Interviewer: What surface does the binder cover on our target, the competence protein ComGF from Facklamia?

The target sequence is: MNKNRLENHKWQTKLNEALIYQVVFEDEVAFFQLNEENFLEKAQQNLKPTSLEVSDLLTEHKEQLNFTARYHIEGNHINLIQSIHTAKQYEISFEGPKVTLISADGSEIVLERVKR

The starting design, a 65-residue minibinder, is: MKREFKKIKNIDDRLKYIPEFLDVFLEYLYFKRNGTKEEEKEAAEEIKEYKEFFDEFRKEVKENA

Backbone model:
């Protein structure tokens, strides 16, 4: 069902070419982790900083860049909760390897299944 | 001009600000190598502003979990 389909796979959401987040749903916690390898690769192509410089900045700010939220699934909806004051409900829409989380205000979080 | 931050109310807001934060990181690295000391300093201050913004939100989350 919706819960099993979300929990049994790794997902990604692509904010732009350099910014890909991996998303995992496990034990009522959703983990959002920046794909550092992809960011490093894209940063080096455009600005030519060293991999060490980029990696050091990512490590220094990991707590701002990587985060969790609790989730609660009811039927075709998921609540993503960071605190009692910052919770939002999304409708879950599956389309093949893609899941779109759609809020009432029209904002979306698009998740694509990660192979392997 | 000084950046104005809106309060983070959900995951969408957080994901919206992260690209901005990382753009300033890359800008800082660019200015460190190719810019003036003033440009480097301004980018470093902007990183600090974003870090403080996110840290303030993380504190709220921790206190209200």
């Amino acid at each position: 069902m919706n819960k099993n389909r979300l929990e049994n796979h790794k997902w990604q959401t692509k904010l732009n070419e350099a910014l890909i987040y991996q998303v995992v749903f496990e034990d009522e916690v959703a983990f959002f982790q920046l794909n550092e390898e992809n960011f490093l690769e894209k940063a080096q192509q455009n600005l030519k900083p060293t991999s060490l410089e980029v990696s050091d900045l990512l490590t220094e700010h990991k707590e701002q860049l990587n985060f969790t939220a609790r989730y609660h699934i009811e039927g075709n909806h998921i609540n993503l909760i960071q605190s009692i004051h910052t919770a939002k409900q999304y409708e879950i829409s599956f389309e093949g390897p893609k899941v779109t989380l759609i809020s009432a205000d029209g904002s979306e979080i698009v998740l694509e299944r990660v192979k392997r | 001009m000084k950046r104005e931050f809106k309060k983070i109310k959900n995951i969408d807001d957080r994901l919206k600000y992260i690209p901005e934060f990382l753009d300033v990181f890359l800008e800082y690295l660019y200015f460190k190598r190719n810019g003036t000391k003033e440009e480097e300093k301004e980018a470093a201050e902007e990183i600090k502003e974003y870090k403080e913004f996110f840290d303030e939100f993380r504190k709220e989350v921790k206190e209200n979990a």

Designer: Its two helices cover a largely hydrophobic stretch of target helices and strands, bordered by polar and charged residues. Every structure and effect here comes from computer prediction, with nothing measured.

Interviewer: Should I expect F25→L with R58→Y to leave binding intact, or change it?

Designer: Change it for the worse, the prediction says. Leucine keeps the phenylalanine's contacts with target L57 and H61. Tyrosine, though, finds no steady partner, whereas arginine formed a salt bridge and a backbone hydrogen bond with target E63. That loss is the likelier cause, but the mutations aren't separated.

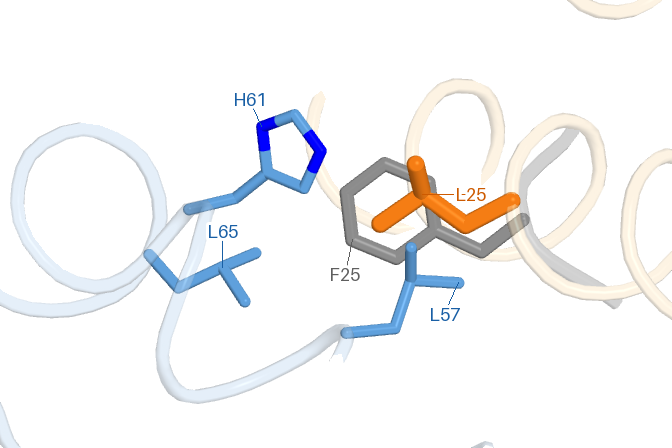
F25→L near target L57, H61 and L65, with the old side chain gray, the new one orange and target residues blue. Only one of the repeated predictions is pictured each time, with dashes for its possible hydrogen bonds; a bond that most other predictions lack is treated as absent in the text.

Interviewer: Assume R14→K and A65→M were introduced. Is binding predicted to drop?

Designer: Yes, sharply. The shorter lysine still lies against target F67 but loses arginine's hydrogen bond to target Q82. At the binder's tail, methionine rests on target R70, replacing a backbone hydrogen bond to it. Either loss could matter.

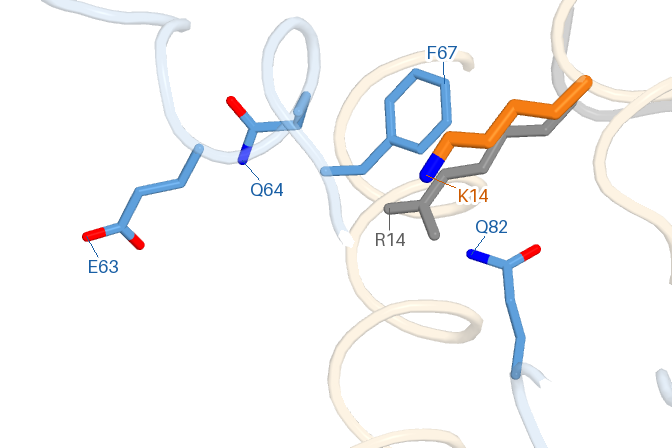
R14→K with target E63, Q64, F67 and Q82.

Interviewer: Can the K32→Q mutant out-bind the running best?

Designer: No, it's predicted to fall far short. Lysine only grazes target E53, and glutamine has no steady contact. Removing a positive charge near that glutamate may hurt, and hydrogen bonds to target Q82, H85 and R70 vanish elsewhere, but the local contacts hardly explain so large a loss.

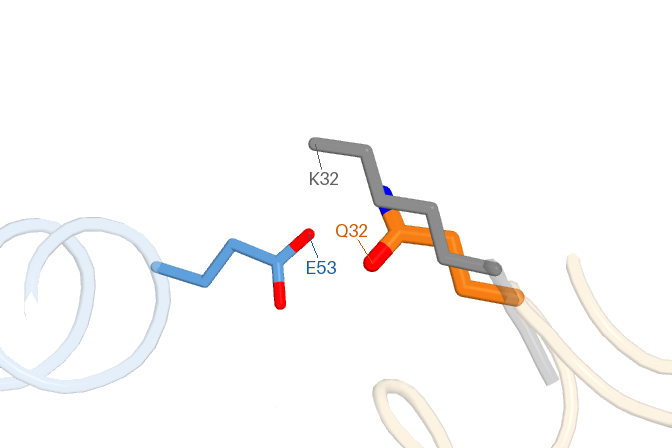
K32→Q with target E53.

Interviewer: Does L22→F with D55→N make the association less stable?

Designer: Yes, much less stable in the model. Asparagine keeps the hydrogen bond to target Q64. Phenylalanine retains leucine's partners, target L19, F39 and L65, and also reaches L34, L57 and L58, while binder N64 loses its hold on target I84 and H85. Perhaps the larger ring shifts the binder, though the lost charge at 55 could contribute.

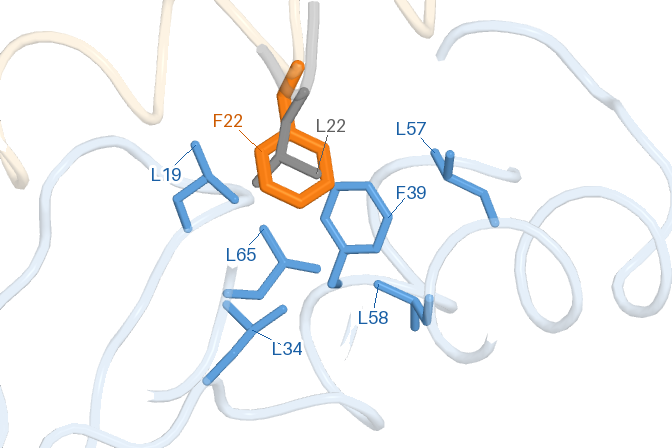
L22→F among target L19, L34, F39, L57, L58 and L65.

Interviewer: Does I18→L cost us anything in binding?

Designer: Yes, the predicted loss is large. Isoleucine, in the first helix, sits against target Y21 and F67. With leucine the binder can't be placed reliably. The two are the same size, so branching may matter here.

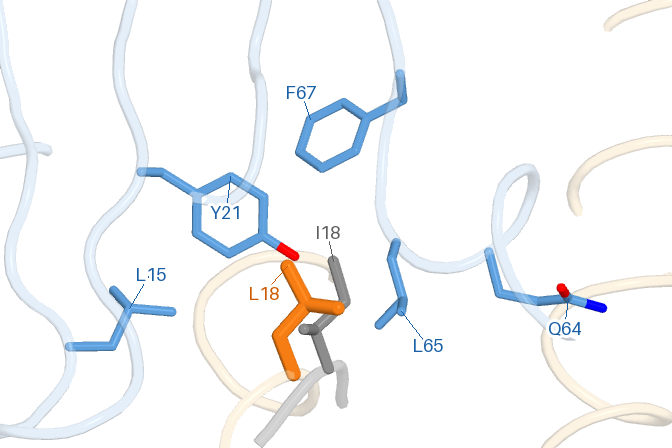
I18→L with target L15, Y21, Q64, L65 and F67.

Interviewer: Can you tell me whether the F25→G mutant binds less or more avidly than the running best?

Designer: More avidly, as modelled, so it becomes the running best. The ring lay on target L57 and H61, while glycine merely brushes L57. Binder L15 gains target Y21 and leaves I109, and binder I18 and Y30 lose contacts with target F67 and L47. Glycine usually destabilizes a helix, so the gain isn't obvious, but removing the side chain may let this one settle differently.

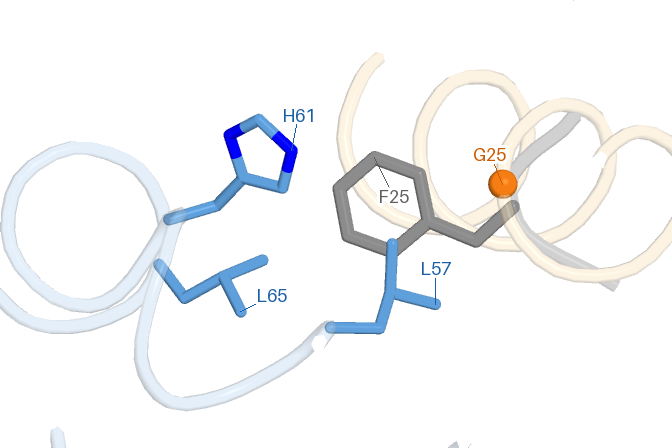
F25→G with target L57, H61 and L65.

Interviewer: With G25 carried forward, should I expect L26→A to leave binding intact?

Designer: No, expect it to become far worse. Leucine fills a hydrophobic patch formed by target F39, A43 and L47. Alanine, apparently too short for that, only skims target L52 and L57 in a shifted pose.

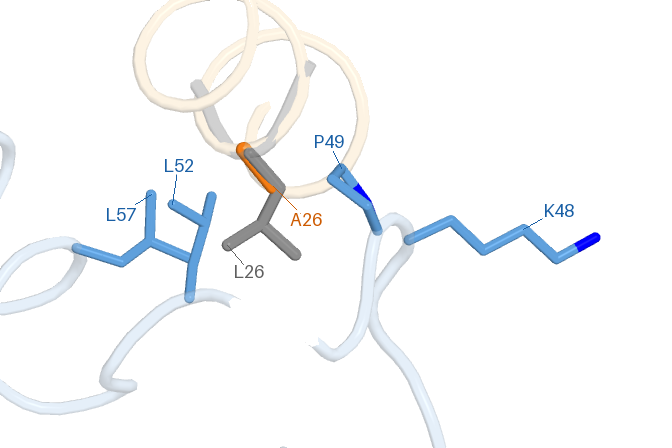
L26→A with target K48, P49, L52 and L57, the old binder laid onto the new pose.

Interviewer: Assume K51→T were introduced. Is binding predicted to drop?

Designer: Yes, it is. From the second helix, lysine lightly touches target H61 and Q64, and threonine keeps only a faint contact with H61. Reach or positive charge may be useful here, and threonine is also a poorer helix former.

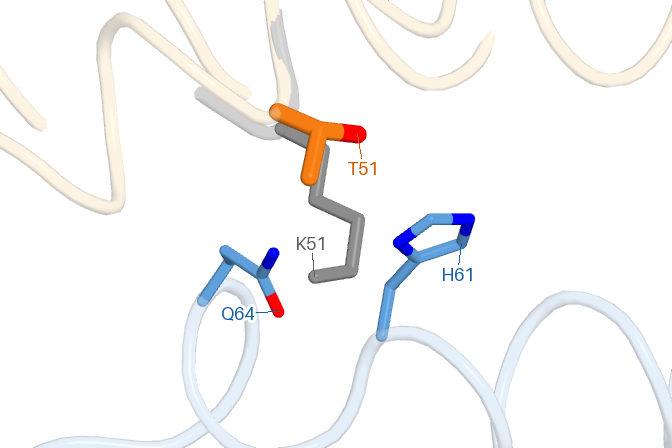
K51→T with target H61 and Q64.

Interviewer: Can the I11→K mutant out-bind the running best?

Designer: No, the prediction puts it far behind. Isoleucine nestles among target F32, F67, L80, Q82 and I109. Lysine abandons them and just grazes target T86, while binder D12 loses target Y90. Burying a charge in so greasy a pocket is probably too costly.

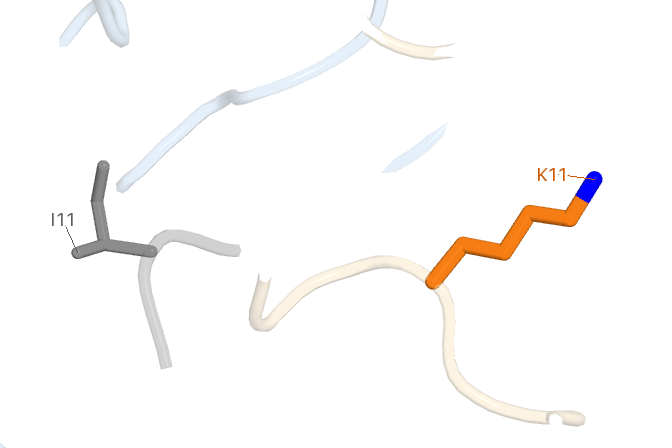
I11→K, the old binder laid onto the new pose, with no target residue close enough to draw.

Interviewer: Does F21→A make the association less stable?

Designer: Yes, far less, by prediction. The ring rests on target H61 and L65, and with alanine no trustworthy pose emerges. A methyl group presumably can't replace that broad surface.

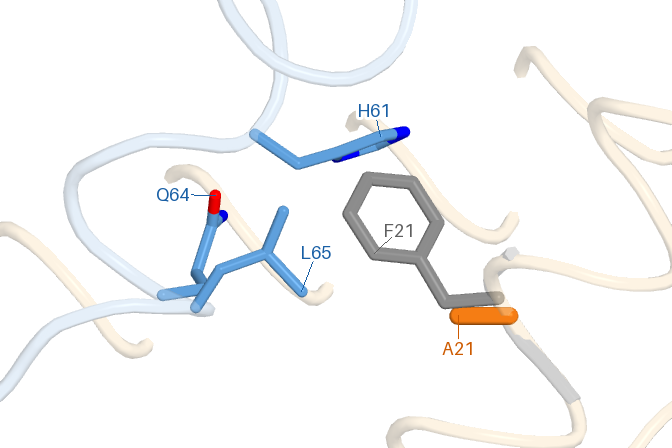
F21→A with target H61, Q64 and L65.

Interviewer: Does A65→H cost us any binding?

Designer: Yes, predicted binding weakens. In the running best, this terminal alanine sits loosely by target R70, S83 and I84. Histidine sits just as loosely by R70 and Q82, and binder L15 loses target F67. The extra bulk seems to buy nothing, though such light contacts explain little.

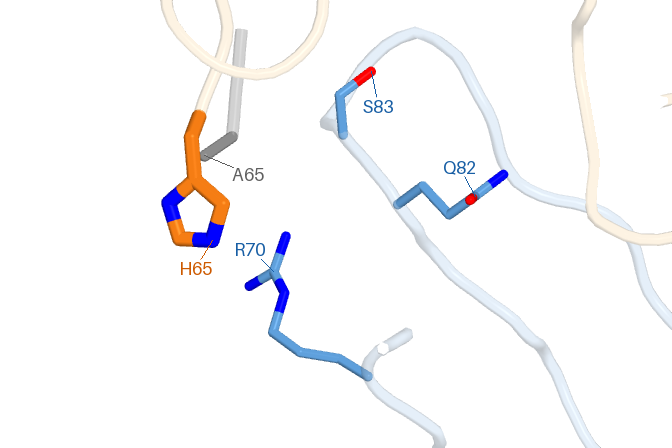
A65→H with target R70, Q82 and S83.

Interviewer: Would the I8→K mutant bind less or more avidly than the running best?

Designer: Much less avidly, in the model. This loop isoleucine only brushes target Q82 and T86, and lysine has no lasting contact. Binder R14 picks up backbone bonds to target E63 and Q64, while binder L15 loses target Y21 and F67. Isoleucine may therefore help position the start of the first helix.

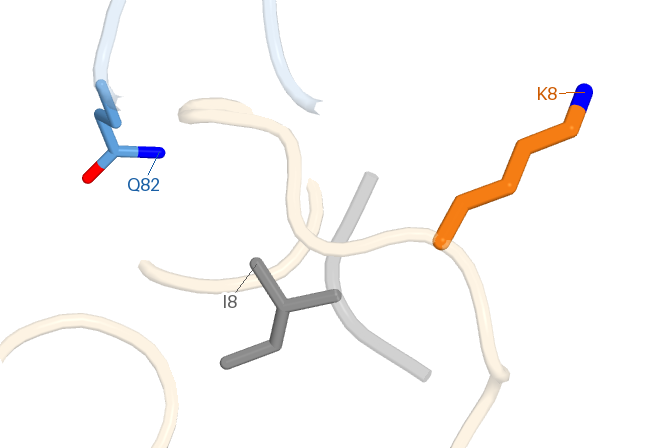
I8→K with target Q82.

Interviewer: Should I expect L26→F with F57→Y to leave binding intact, or change it?

Designer: Change it, with a large predicted loss. Phenylalanine at 26 keeps target F39, A43 and L47 and adds V54. Tyrosine at 57 stays on target Q82 and T86 and hydrogen-bonds to Q82, while binder R14 loses its own bond to Q82. Crowding at 26 or competition for Q82 could be responsible.

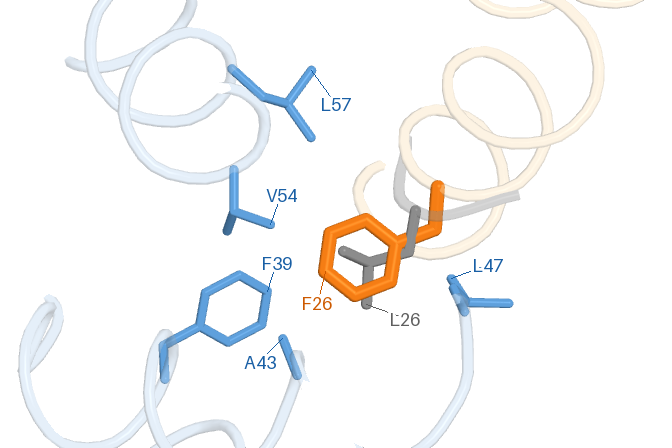
L26→F with target F39, A43, L47, V54 and L57.

Interviewer: Assume R33→Q and N64→L were introduced. Is binding predicted to drop?

Designer: Yes, steeply. Arginine makes a salt bridge to target E53 and bonds to the backbone of target K48, whereas glutamine offers only a hydrogen bond to E53. In the tail, leucine leans on target S83 and I84 without asparagine's hydrogen bonds to I84 and H85. Both ends of the interface give up polar anchors, so I can't apportion blame.

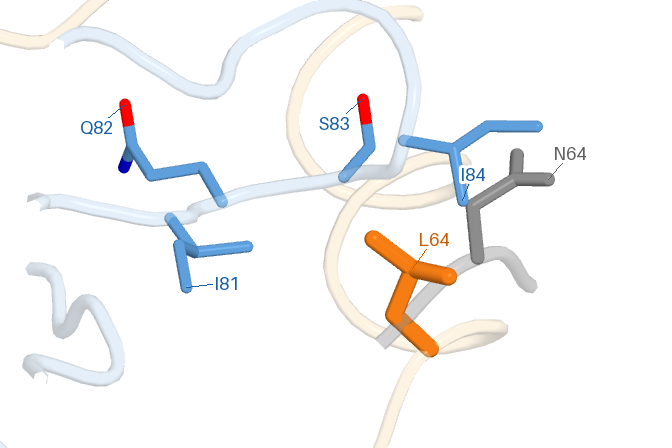
N64→L with target I81, Q82, S83 and I84, the old binder laid onto the new pose.

Interviewer: Can the mutant with D12→E and K51→R out-bind the running best?

Designer: Yes, it's predicted to, and both mutations carry forward. Glutamate preserves aspartate's salt bridge to target K88 and hydrogen bonds to Y90 and S107, and adds packing on S107, although it lies near the like-charged target D105. Arginine turns lysine's glancing contacts into packing on target H61 and Q64, with hydrogen bonds to H61 and the E60 backbone. That looks like the bigger change, but neither mutation appears alone.

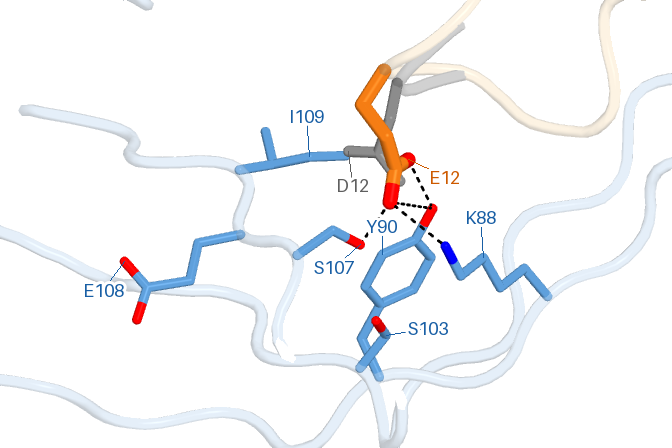
D12→E with target K88, Y90, S103, S107, E108 and I109.

Interviewer: Does L26→K with A65→S make the association less stable?

Designer: Yes, the computed stability falls a long way. Lysine keeps target L47 but loses F39 and A43, and serine loses the backbone hydrogen bond that alanine makes to target R70 in this running best. A charge probably suits that hydrophobic patch poorly, though the tail may share the blame.

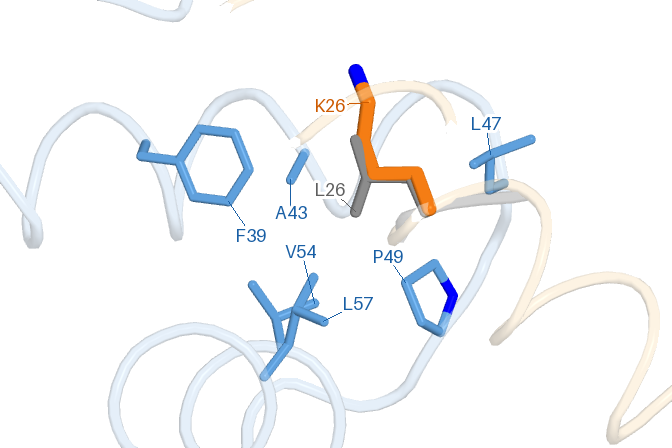
L26→K with target F39, A43, L47, P49, V54 and L57.

Interviewer: Does F21→M with F57→H cost us anything?

Designer: Yes, a great deal of predicted binding. Methionine keeps target H61 and L65 and adds Q64, but it is flexible where the ring was rigid. Histidine, smaller and more polar than phenylalanine, scarcely reaches target Q82 and T86, and binder R14 loses its bond to Q82. Either mutation may loosen the fit.

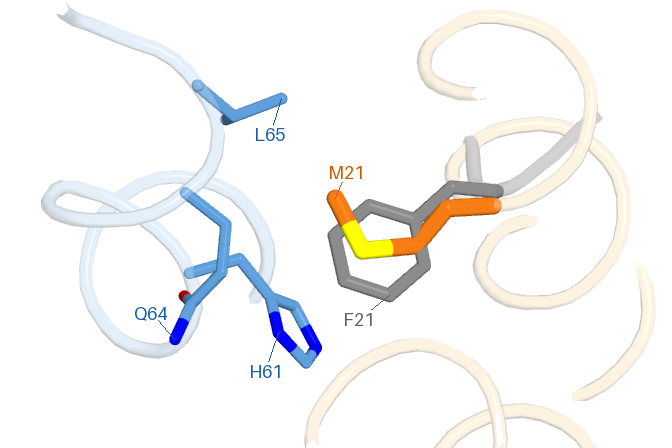
F21→M with target H61, Q64 and L65.

Interviewer: Does the mutant with I18→F and F57→L bind less or more avidly than the running best?

Designer: Far less avidly, the model suggests. Isoleucine now sits on target Y21 and L65, and phenylalanine on target Q82 and T86. The mutant has no dependable pose, so there are no new contacts to read. Since leucine alone at 18 also unsettles the pose, I suspect that position, without clearing 57.

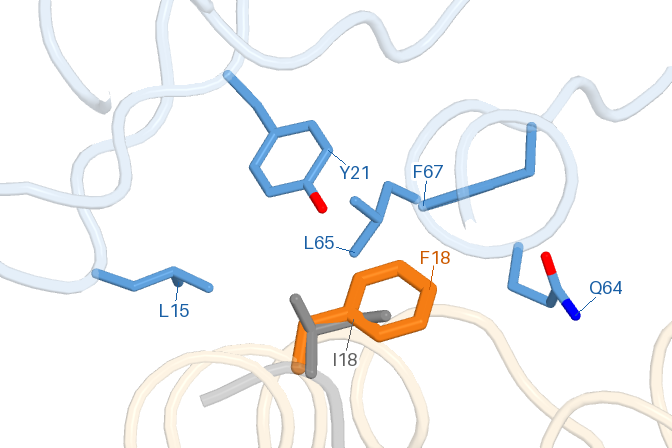
I18→F with target L15, Y21, Q64, L65 and F67.

Interviewer: Which design comes out best overall?

Designer: The one carrying F25→G, D12→E and K51→R. It has a confidently modelled interface and is predicted to bind far better than the start.

Its sequence is: MKREFKKIKNIEDRLKYIPEFLDVGLEYLYFKRNGTKEEEKEAAEEIKEYREFFDEFRKEVKENA

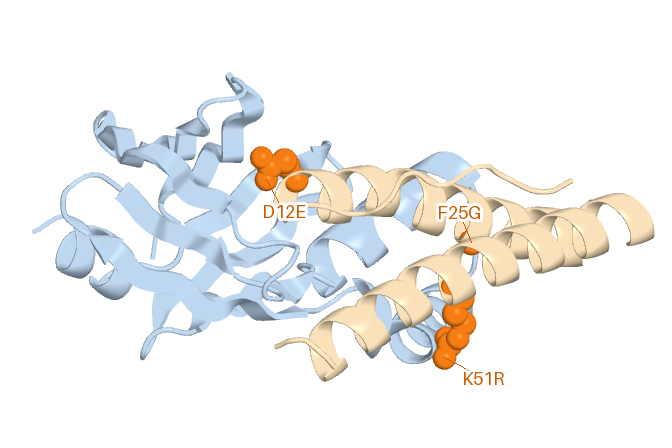
The final complex, target pale blue and binder pale orange, with side chains that differ from the start as orange spheres.

Interviewer: So what does this target want from a binder?

Designer: The predictions favor a closely fitted hydrophobic face on the first helix: I11 in the pocket around target F32 and F67, I18 against target Y21, a ring at 21 over target H61 and L65, and leucines at 22 and 26 by target F39. They favor glycine over phenylalanine at 25, and keeping I8, K32 and a small residue at 65 despite their light contacts.

Around that face, mostly on the evidence of paired mutations, they favor glutamate at 12 for target K88, arginines at 14, 33, 51 and 58 for target Q82, E53, H61 and E63 respectively, phenylalanine at 57, and asparagine at 64 for target I84 and H85. They argue against putting charges into the hydrophobic pockets, trimming 21 or 26 to alanine, reshaping 18, or assuming that a bigger side chain with more contacts fits better.